Minibinder design against a Streptomycetaceae coenzyme Q-binding protein

The target is a coenzyme Q-binding protein COQ10 START domain-containing protein from Streptomycetaceae.

Target sequence: MEDVVTKPWHRFTFRTVWRGLPAPPCRVYAELEQVGNYPSWWPQIREASARDHESGTVRLRSVLPLEHRVTLRAEWRDPAAGELGVVMAGDLRGWVRCVVIAEPGGGSRVDFEQYTEVATPFLRFVALPGRPLLRANHTLMMRAGHRGLTAWLRSLEED

Starting binder: DDDDDSLDELERLRRRIARRLARAERSGNSSPRFIRYLKSFHRYVKRKVRRFKRLRARGELDPEEVEIRRQFFESMYRRLERFERENQ

Co-folded model of the target and the binder:
Amino acid sequence: MEDVVTKPWHRFTFRTVWRGLPAPPCRVYAELEQVGNYPSWWPQIREASARDHESGTVRLRSVLPLEHRVTLRAEWRDPAAGELGVVMAGDLRGWVRCVVIAEPGGGSRVDFEQYTEVATPFLRFVALPGRPLLRANHTLMMRAGHRGLTAWLRSLEED
Amino acid sequence: DDDDDSLDELERLRRRIARRLARAERSGNSSPRFIRYLKSFHRYVKRKVRRFKRLRARGELDPEEVEIRRQFFESMYRRLERFERENQ
């Protein structure tokens, strides 16, 4: 008898790298800390309500016609190491850890590791046939964030 | 109580971090940067355990919040070997 609960269907791990960010690590780190600015450069983040320097609530719109409400809290900050850990609660649960690293030539790279659980019953229902689609949605969101932060950092330099 | 399992695991992790820090300080083989990182990490986890214990005493502890933090700090702990090698 195979009584297999080998992989939680609603749980995801992601790794992503953003290269070529046109700012030094300290500036990239500062922007990643400022949740209230996310809608200015990250298209899938439609609204952000910064509670304080370390936390906020965001409203995400996915490629599906769905809205997710997620609280983000900066759980770990080590600016000297370029390290930021964020915990997610609400419709998505889990954490994101990123490391901001200087690149040769003067720009920055961000390495992300993310663990995510889909928390709402409706989303768990649709995740069964759509695991590759949900992974693709995450990839698209991260690509858009990469392009958006790049453009945002360039606009800040022009000011 | 079943919600104590995650908090107990987090306290065990804190003790592992403390032992790793003590070993690094005694050996003299670890960089000052790595020791400072371990001290910060230990201090922060210690504070979180204390906060969660206070919330539990008030009946306000959310077990899922503890479990997510436990997993996060476990992820940080697993990367300590890589961090140390990269900073030698």

Nothing here has been measured in a lab: all structures and effects on binding are computed predictions.

Trial 1. The starting binder receives F41→V + I68→V + F72→L + R79→K. F41, in helix 2, grazes target W76. In helix 3, I68 rests on target G94, R79 lies against target R97, and F72 covers the target's sheet at E75, W76, G85, W95 and R97. The variant is predicted to bind worse. V41 and V68 add contacts and K79 behaves like the arginine, but L72 falls short of target W76 and R97, and binder Q71 leaves target Y115. Reduced coverage at 72 is a plausible cause, though no edit is isolated.

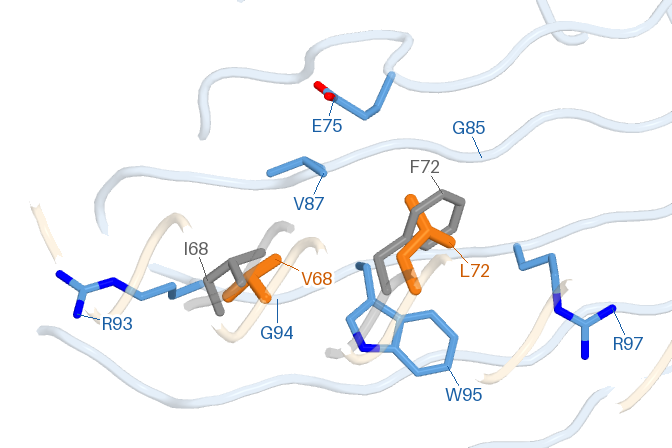
F72→L and I68→V near target E75, G85, G94 and W95, with old side chains in gray, new ones in orange and target residues in blue. In every panel, a dashed line is a polar contact in that particular model; the text counts only contacts that most of the models share.

Trial 2. Next comes R33→D + R69→H + S75→T + R79→E. Binder R33 brushes target A80 and A81, R69 forms a salt bridge with target E75, S75 touches target W95 and hydrogen-bonds to R97, and R79 also meets that arginine. This is a far poorer predicted binder than the start. The model finds no reliable placement for it, so new contacts cannot be read. Losing the R69 charge pair or crowding the serine's site could each contribute.

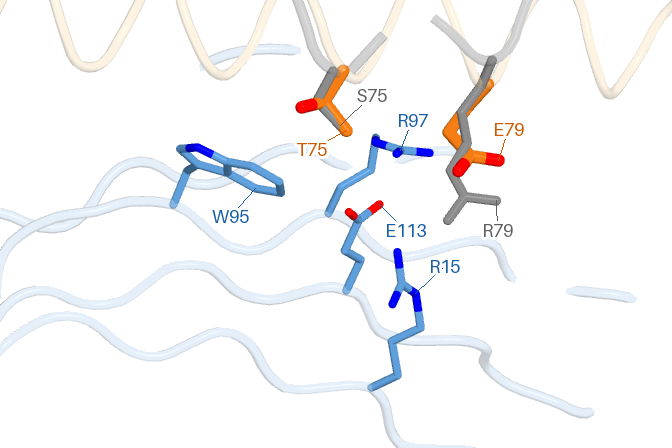
S75→T and R79→E, overlaid on the earlier design's pose, with target R15, W95, R97 and E113.

Trial 3. The edits I68→K + F73→W + M76→L + R79→M all fall in helix 3. I68 contacts target G94, F73 skims target E75, M76 leans on target W76, and R79 on target R97. Predicted binding is much worse, and the complex has no dependable geometry. A lysine near target R93 or a bulkier ring at binder position 73 may be hard to accommodate, but no contacts are available to test either idea.

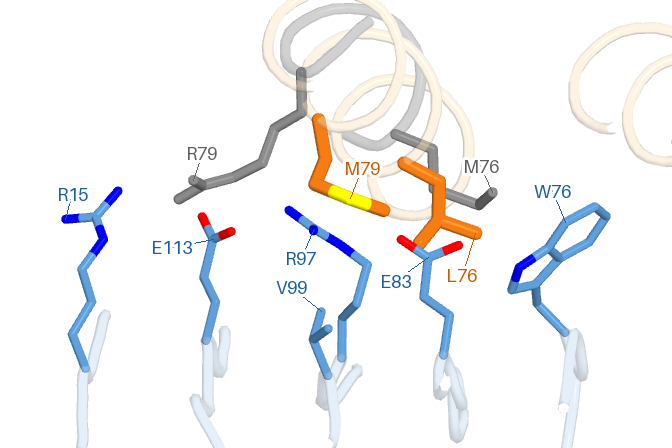
R79→M and M76→L, superimposed on the earlier pose, beside target W76, E83, R97 and V99.

Trial 4. F72→K alone replaces the ring lying across target E75, W76, G85, W95 and R97. The edit is predicted to be harmful. K72 touches only W95, and binder Y44 loses its hydrogen bond to the backbone of target E75. New salt bridges from binder D62 and E65 to target R93 do not compensate. Glycine has no side chain, so target G85 probably leaves a hollow that a broad ring fills better than a thin, charged chain. The starting design remains the current lead.

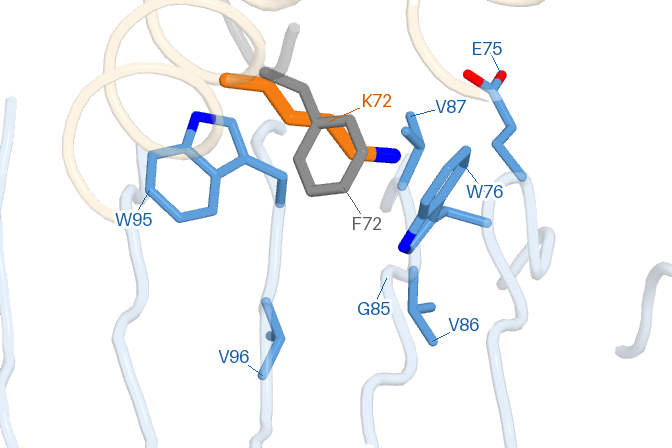
F72→K among target E75, W76, G85, V87 and W95.

Trial 5. This trial combines F41→K + V45→A + E67→R + M76→E. Binder F41 barely reaches target W76, M76 sits against it, and neither V45 nor E67 has a lasting target contact. The combination is predicted to bind better, and all four edits enter the current lead. K41 lies along target W76 and pairs with target E83, R67 pairs with target E117, and E76 with target R97. A45 stays out of contact, while binder R79 now reaches target E83 and V99. The new charge pairs likely outweigh the like-charge approaches of R67 to target R11 and E76 to target E83, although credit belongs to the set.

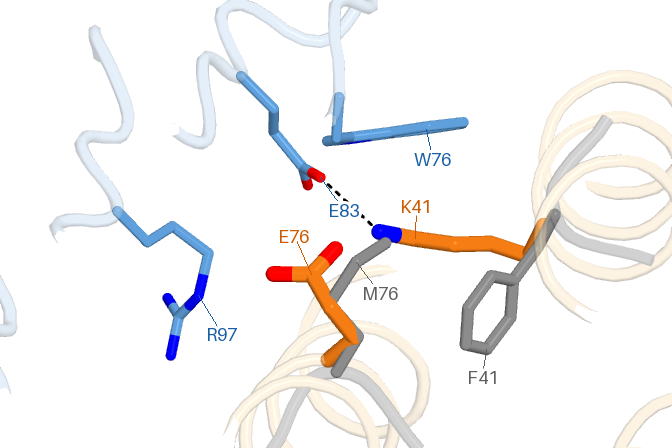
M76→E and F41→K with target W76, E83 and R97.

Trial 6. Y44→Q changes a helix 2 tyrosine that hydrogen-bonds to target E75 and lies against both E75 and W76. By the score, it is inferior to the current lead. Q44 keeps the W76 contact but gives up E75, and binder R69 and F72 also stop packing against that glutamate, though K48 moves in. Glutamine can form hydrogen bonds, but it apparently lacks the reach and flat surface this site favors.

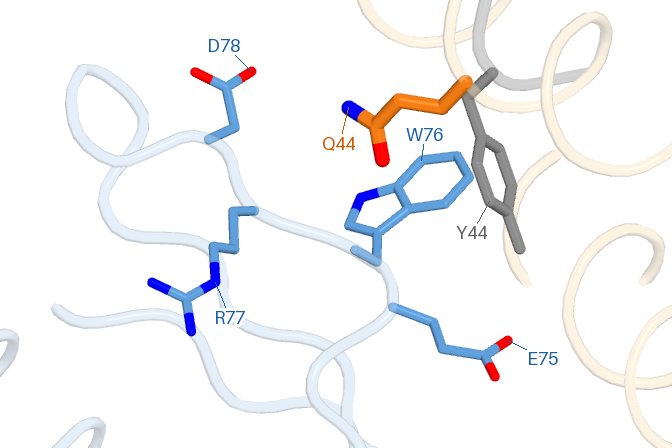
Y44→Q beside target E75, W76, R77 and D78.

Trial 7. F83→N alters a helix 3 residue that only lightly touches target A81 and E83. The result is a poorer predicted binder. N83 makes no persistent contact, and other binder residues lose partners: Y37 leaves target A81, R78 its salt bridge with target E113, and R79 its contact with target V99. The phenylalanine may help seat this end of the helix, doing more than its slight contacts suggest.

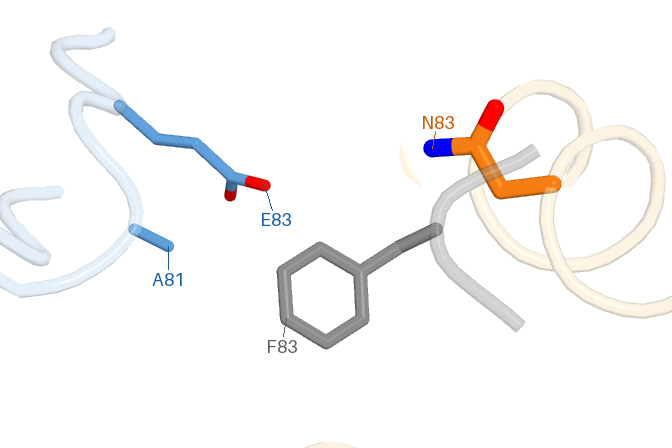
F83→N next to target A81 and E83.

Trial 8. The current lead receives R33→V + E64→R + S75→K. R33 hydrogen-bonds to the backbone of target A80, and E64 pairs with target R93. S75 sits against target W95, hydrogen-bonding to R97 and E113. The variant is predicted to bind far worse and cannot be placed with confidence. Lysine may be too long for the serine's site, and both new positive charges would lie near target arginines. The threonine at 75 in trial 2 also accompanied a large drop, but neither edit was made alone.

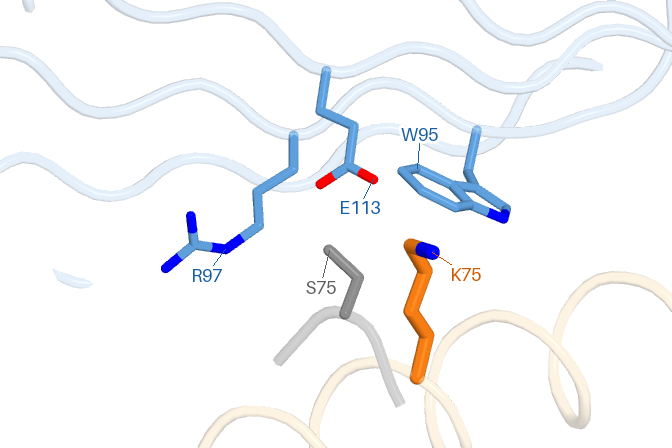
S75→K with target W95, R97 and E113.

Trial 9. In K48→I + R67→L + F72→T, the outgoing K48 and R67 form salt bridges with target E75 and E117 respectively, while F72 covers the patch around target G85. The design is far inferior by the score, with no trustworthy bound arrangement. Removing both charge pairs along with the central ring probably leaves too little to position the helices.

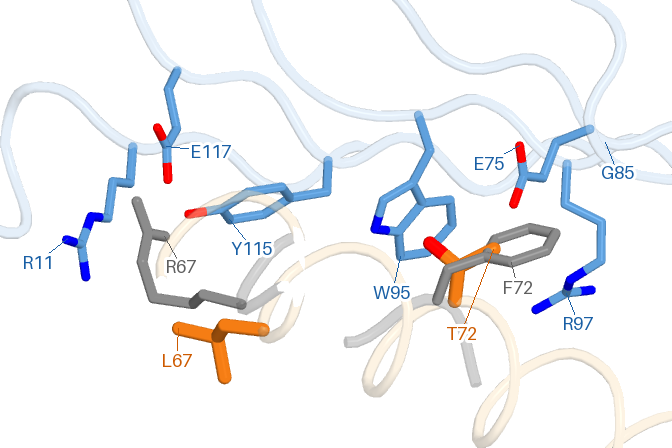
F72→T and R67→L, laid over the earlier pose, with target R11, E75, G85, W95 and E117.

Trial 10. Q71→G removes a helix 3 side chain that rests on target Y115. The edit is predicted to be helpful and joins the current lead. G71 merely grazes target W95, and no contacts are gained elsewhere, so the contacts do not explain the result. Glycine usually destabilizes a helix, but here the lost bulk might let the helix settle more comfortably against the sheet.

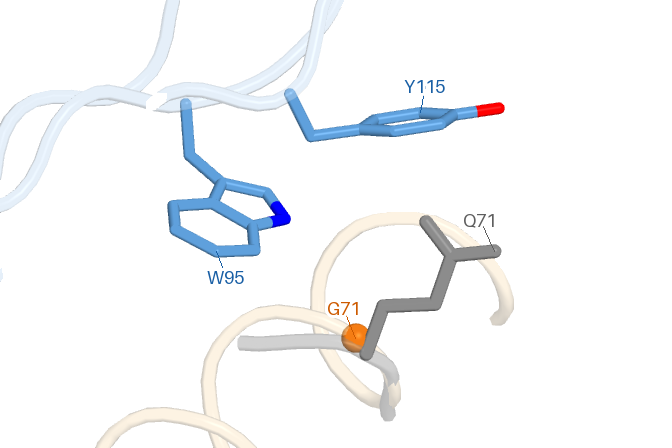
Q71→G near target W95 and Y115.

Trial 11. The edits are R33→E + R67→E + F72→Y + R79→D. R33 bonds to the backbone of target A80, R67 pairs with target E117, F72 spans the G85 patch, and R79 lies on target E83, R97 and V99, with a salt bridge to E83. The variant is a poorer predicted binder than the current lead. E33 and E67 have no stable partners, and Y72 retains most of the ring's contacts but misses target W76. D79 pairs with target R97, while binder E76 loses its own bridge to it. The charge reversals seem to cost more than they return.

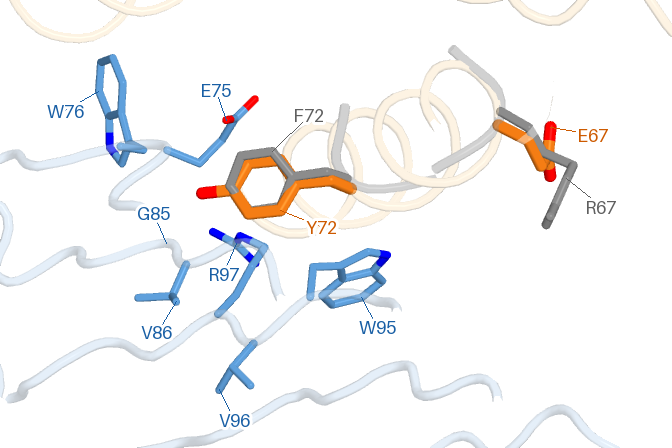
F72→Y and R67→E, shown with target E75, W76, G85, W95 and R97.

Trial 12. Here the edits are S40→Q + K48→W + R69→A. Binder S40 just brushes target W76. K48 and R69 both form salt bridges with target E75, and R69 also touches target V87. Predicted binding is much worse, and the model settles on no convincing pose. Stripping E75 of both positive partners is a likely reason, though the added bulk at 40 and 48 could also interfere.

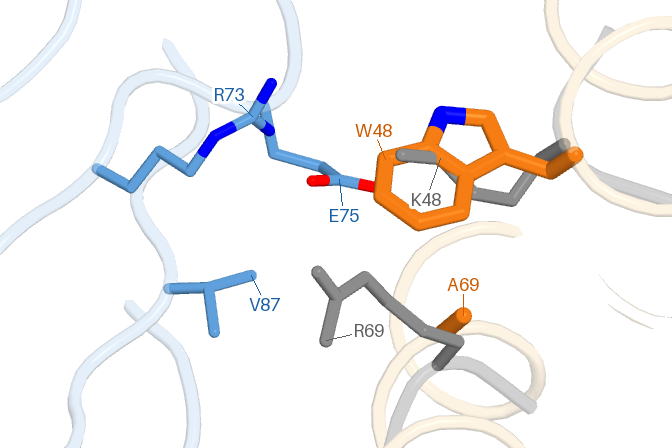
K48→W and R69→A, placed on the earlier pose, with target R73, E75 and V87.

Trial 13. S40→A + E64→K + E76→I changes a serine that skims target W76, a glutamate close to the like-charged target E117, and a glutamate that touches target W76 and pairs with R97 while lying near E83. The set is predicted to be harmless, with no clear gain, and is not carried forward. A40 now rests on target W76 and K64 on target R93, while I76 has no regular contact. Gains and losses may cancel. In this combination, at least, the bridge from binder E76 is dispensable.

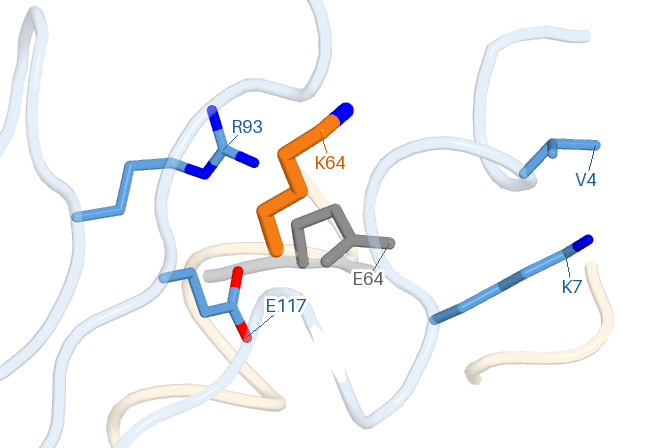
E64→K with target V4, K7, R93 and E117.

Trial 14. Y44→Q is tried again, now with G71 present. The tyrosine still touches target E75 and W76 and hydrogen-bonds to E75. Once more the edit is predicted to be harmful. Q44 holds only W76, and the extra contact from binder K48 to target E75 does not make up the difference. The repeat supports the inference that this site favors tyrosine's ring and hydroxyl.

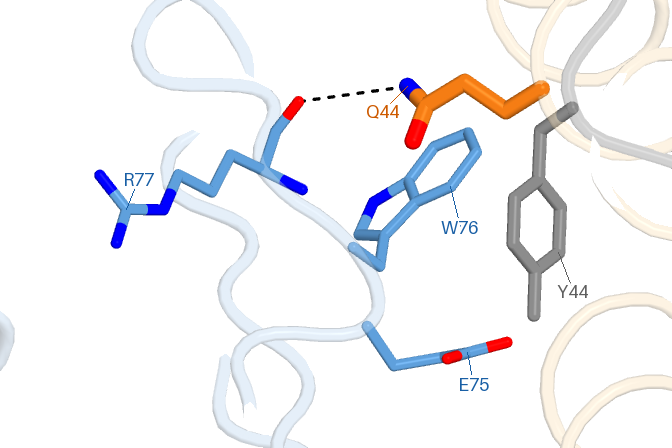
Y44→Q alongside target E75, W76 and R77.

Trial 15. This trial makes R33→A + K48→R + F72→M. R33 bonds to the backbone of target A80, K48 pairs with target E75, and F72 lies over the G85 patch. The design is inferior by the score. R48 preserves the salt bridge and M72 reaches the same target residues as the ring, but A33 loses contact. The missing hydrogen bond may matter, or flexible methionine may fill the patch less well than phenylalanine.

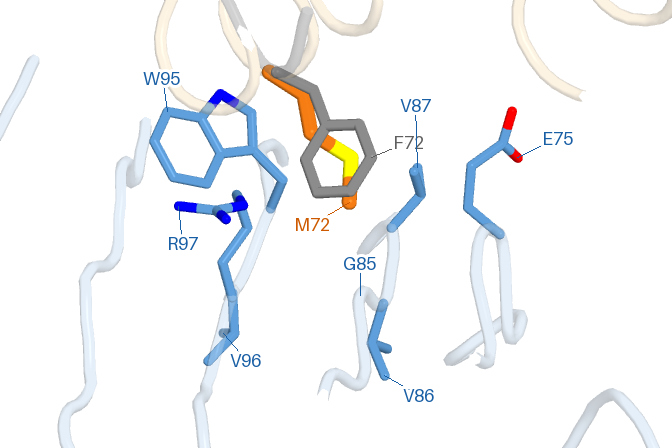
F72→M amid target E75, G85, V87, W95 and R97.

Trial 16. The edits E64→V + F72→W + R79→V all lie in helix 3. E64 sits near target E117, and F72 covers target E75, W76, G85, W95 and R97. R79 touches target E83, R97 and V99, attracted by the glutamate but close to the like-charged arginine. The variant is predicted to bind better, and all three edits are kept. W72 retains the ring's contacts and adds a hydrogen bond involving the backbone with target R97. V79 keeps its packing without a charge. V64 and binder I68 rest on target R93, which also gains salt bridges from binder D62 and E65, although binder R69 loses its packing on target E75 and V87. A larger ring and less charge repulsion plausibly help, but their shares cannot be separated.

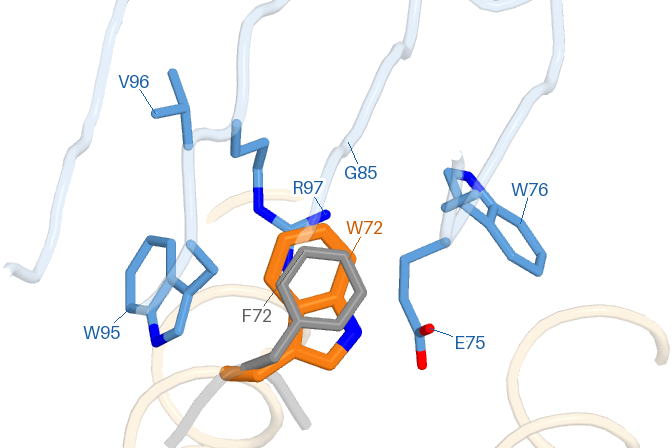
F72→W with target E75, W76, G85, W95 and R97.

The best design is that of trial 16, which carries F41→K + V45→A + E64→V + E67→R + Q71→G + F72→W + M76→E + R79→V. It is predicted to bind far better than the start, and its interface is modelled with confidence.

Final binder: DDDDDSLDELERLRRRIARRLARAERSGNSSPRFIRYLKSKHRYAKRKVRRFKRLRARGELDPVEVRIRRGWFESEYRVLERFERENQ

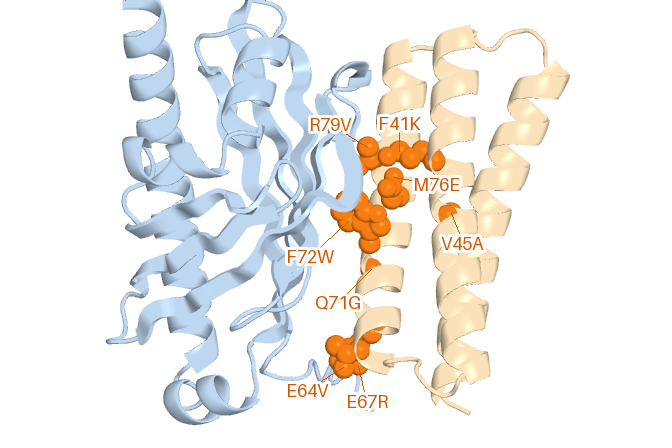
The whole final complex, with the target in pale blue, the binder in pale orange and side chains that differ from the start as orange spheres.

The predictions favor a large aromatic at binder position 72, covering target G85 and its neighbors E75, W76, W95 and R97. Tryptophan fills that role in the best design. Single edits also support tyrosine at 44, phenylalanine at 83 and glycine over glutamine at 71.

Around this center, where the evidence comes from combined edits, the predictions favor matching the target's charges: binder K48 and R69 for target E75, K41 for E83, R67 for E117, R78 for E113, and D62 and E65 for R93. Binder E76 pairs with target R97 but appears replaceable. Valine suits binder positions 64 and 79 beside target arginines, while binder R33, Y37 and S75 supply hydrogen bonds. The changes to avoid, on these predictions, are shrinking or charging the ring at 72, putting small polar residues in place of the rings at 44 and 83, enlarging serine 75, and removing the positive partners of target E75.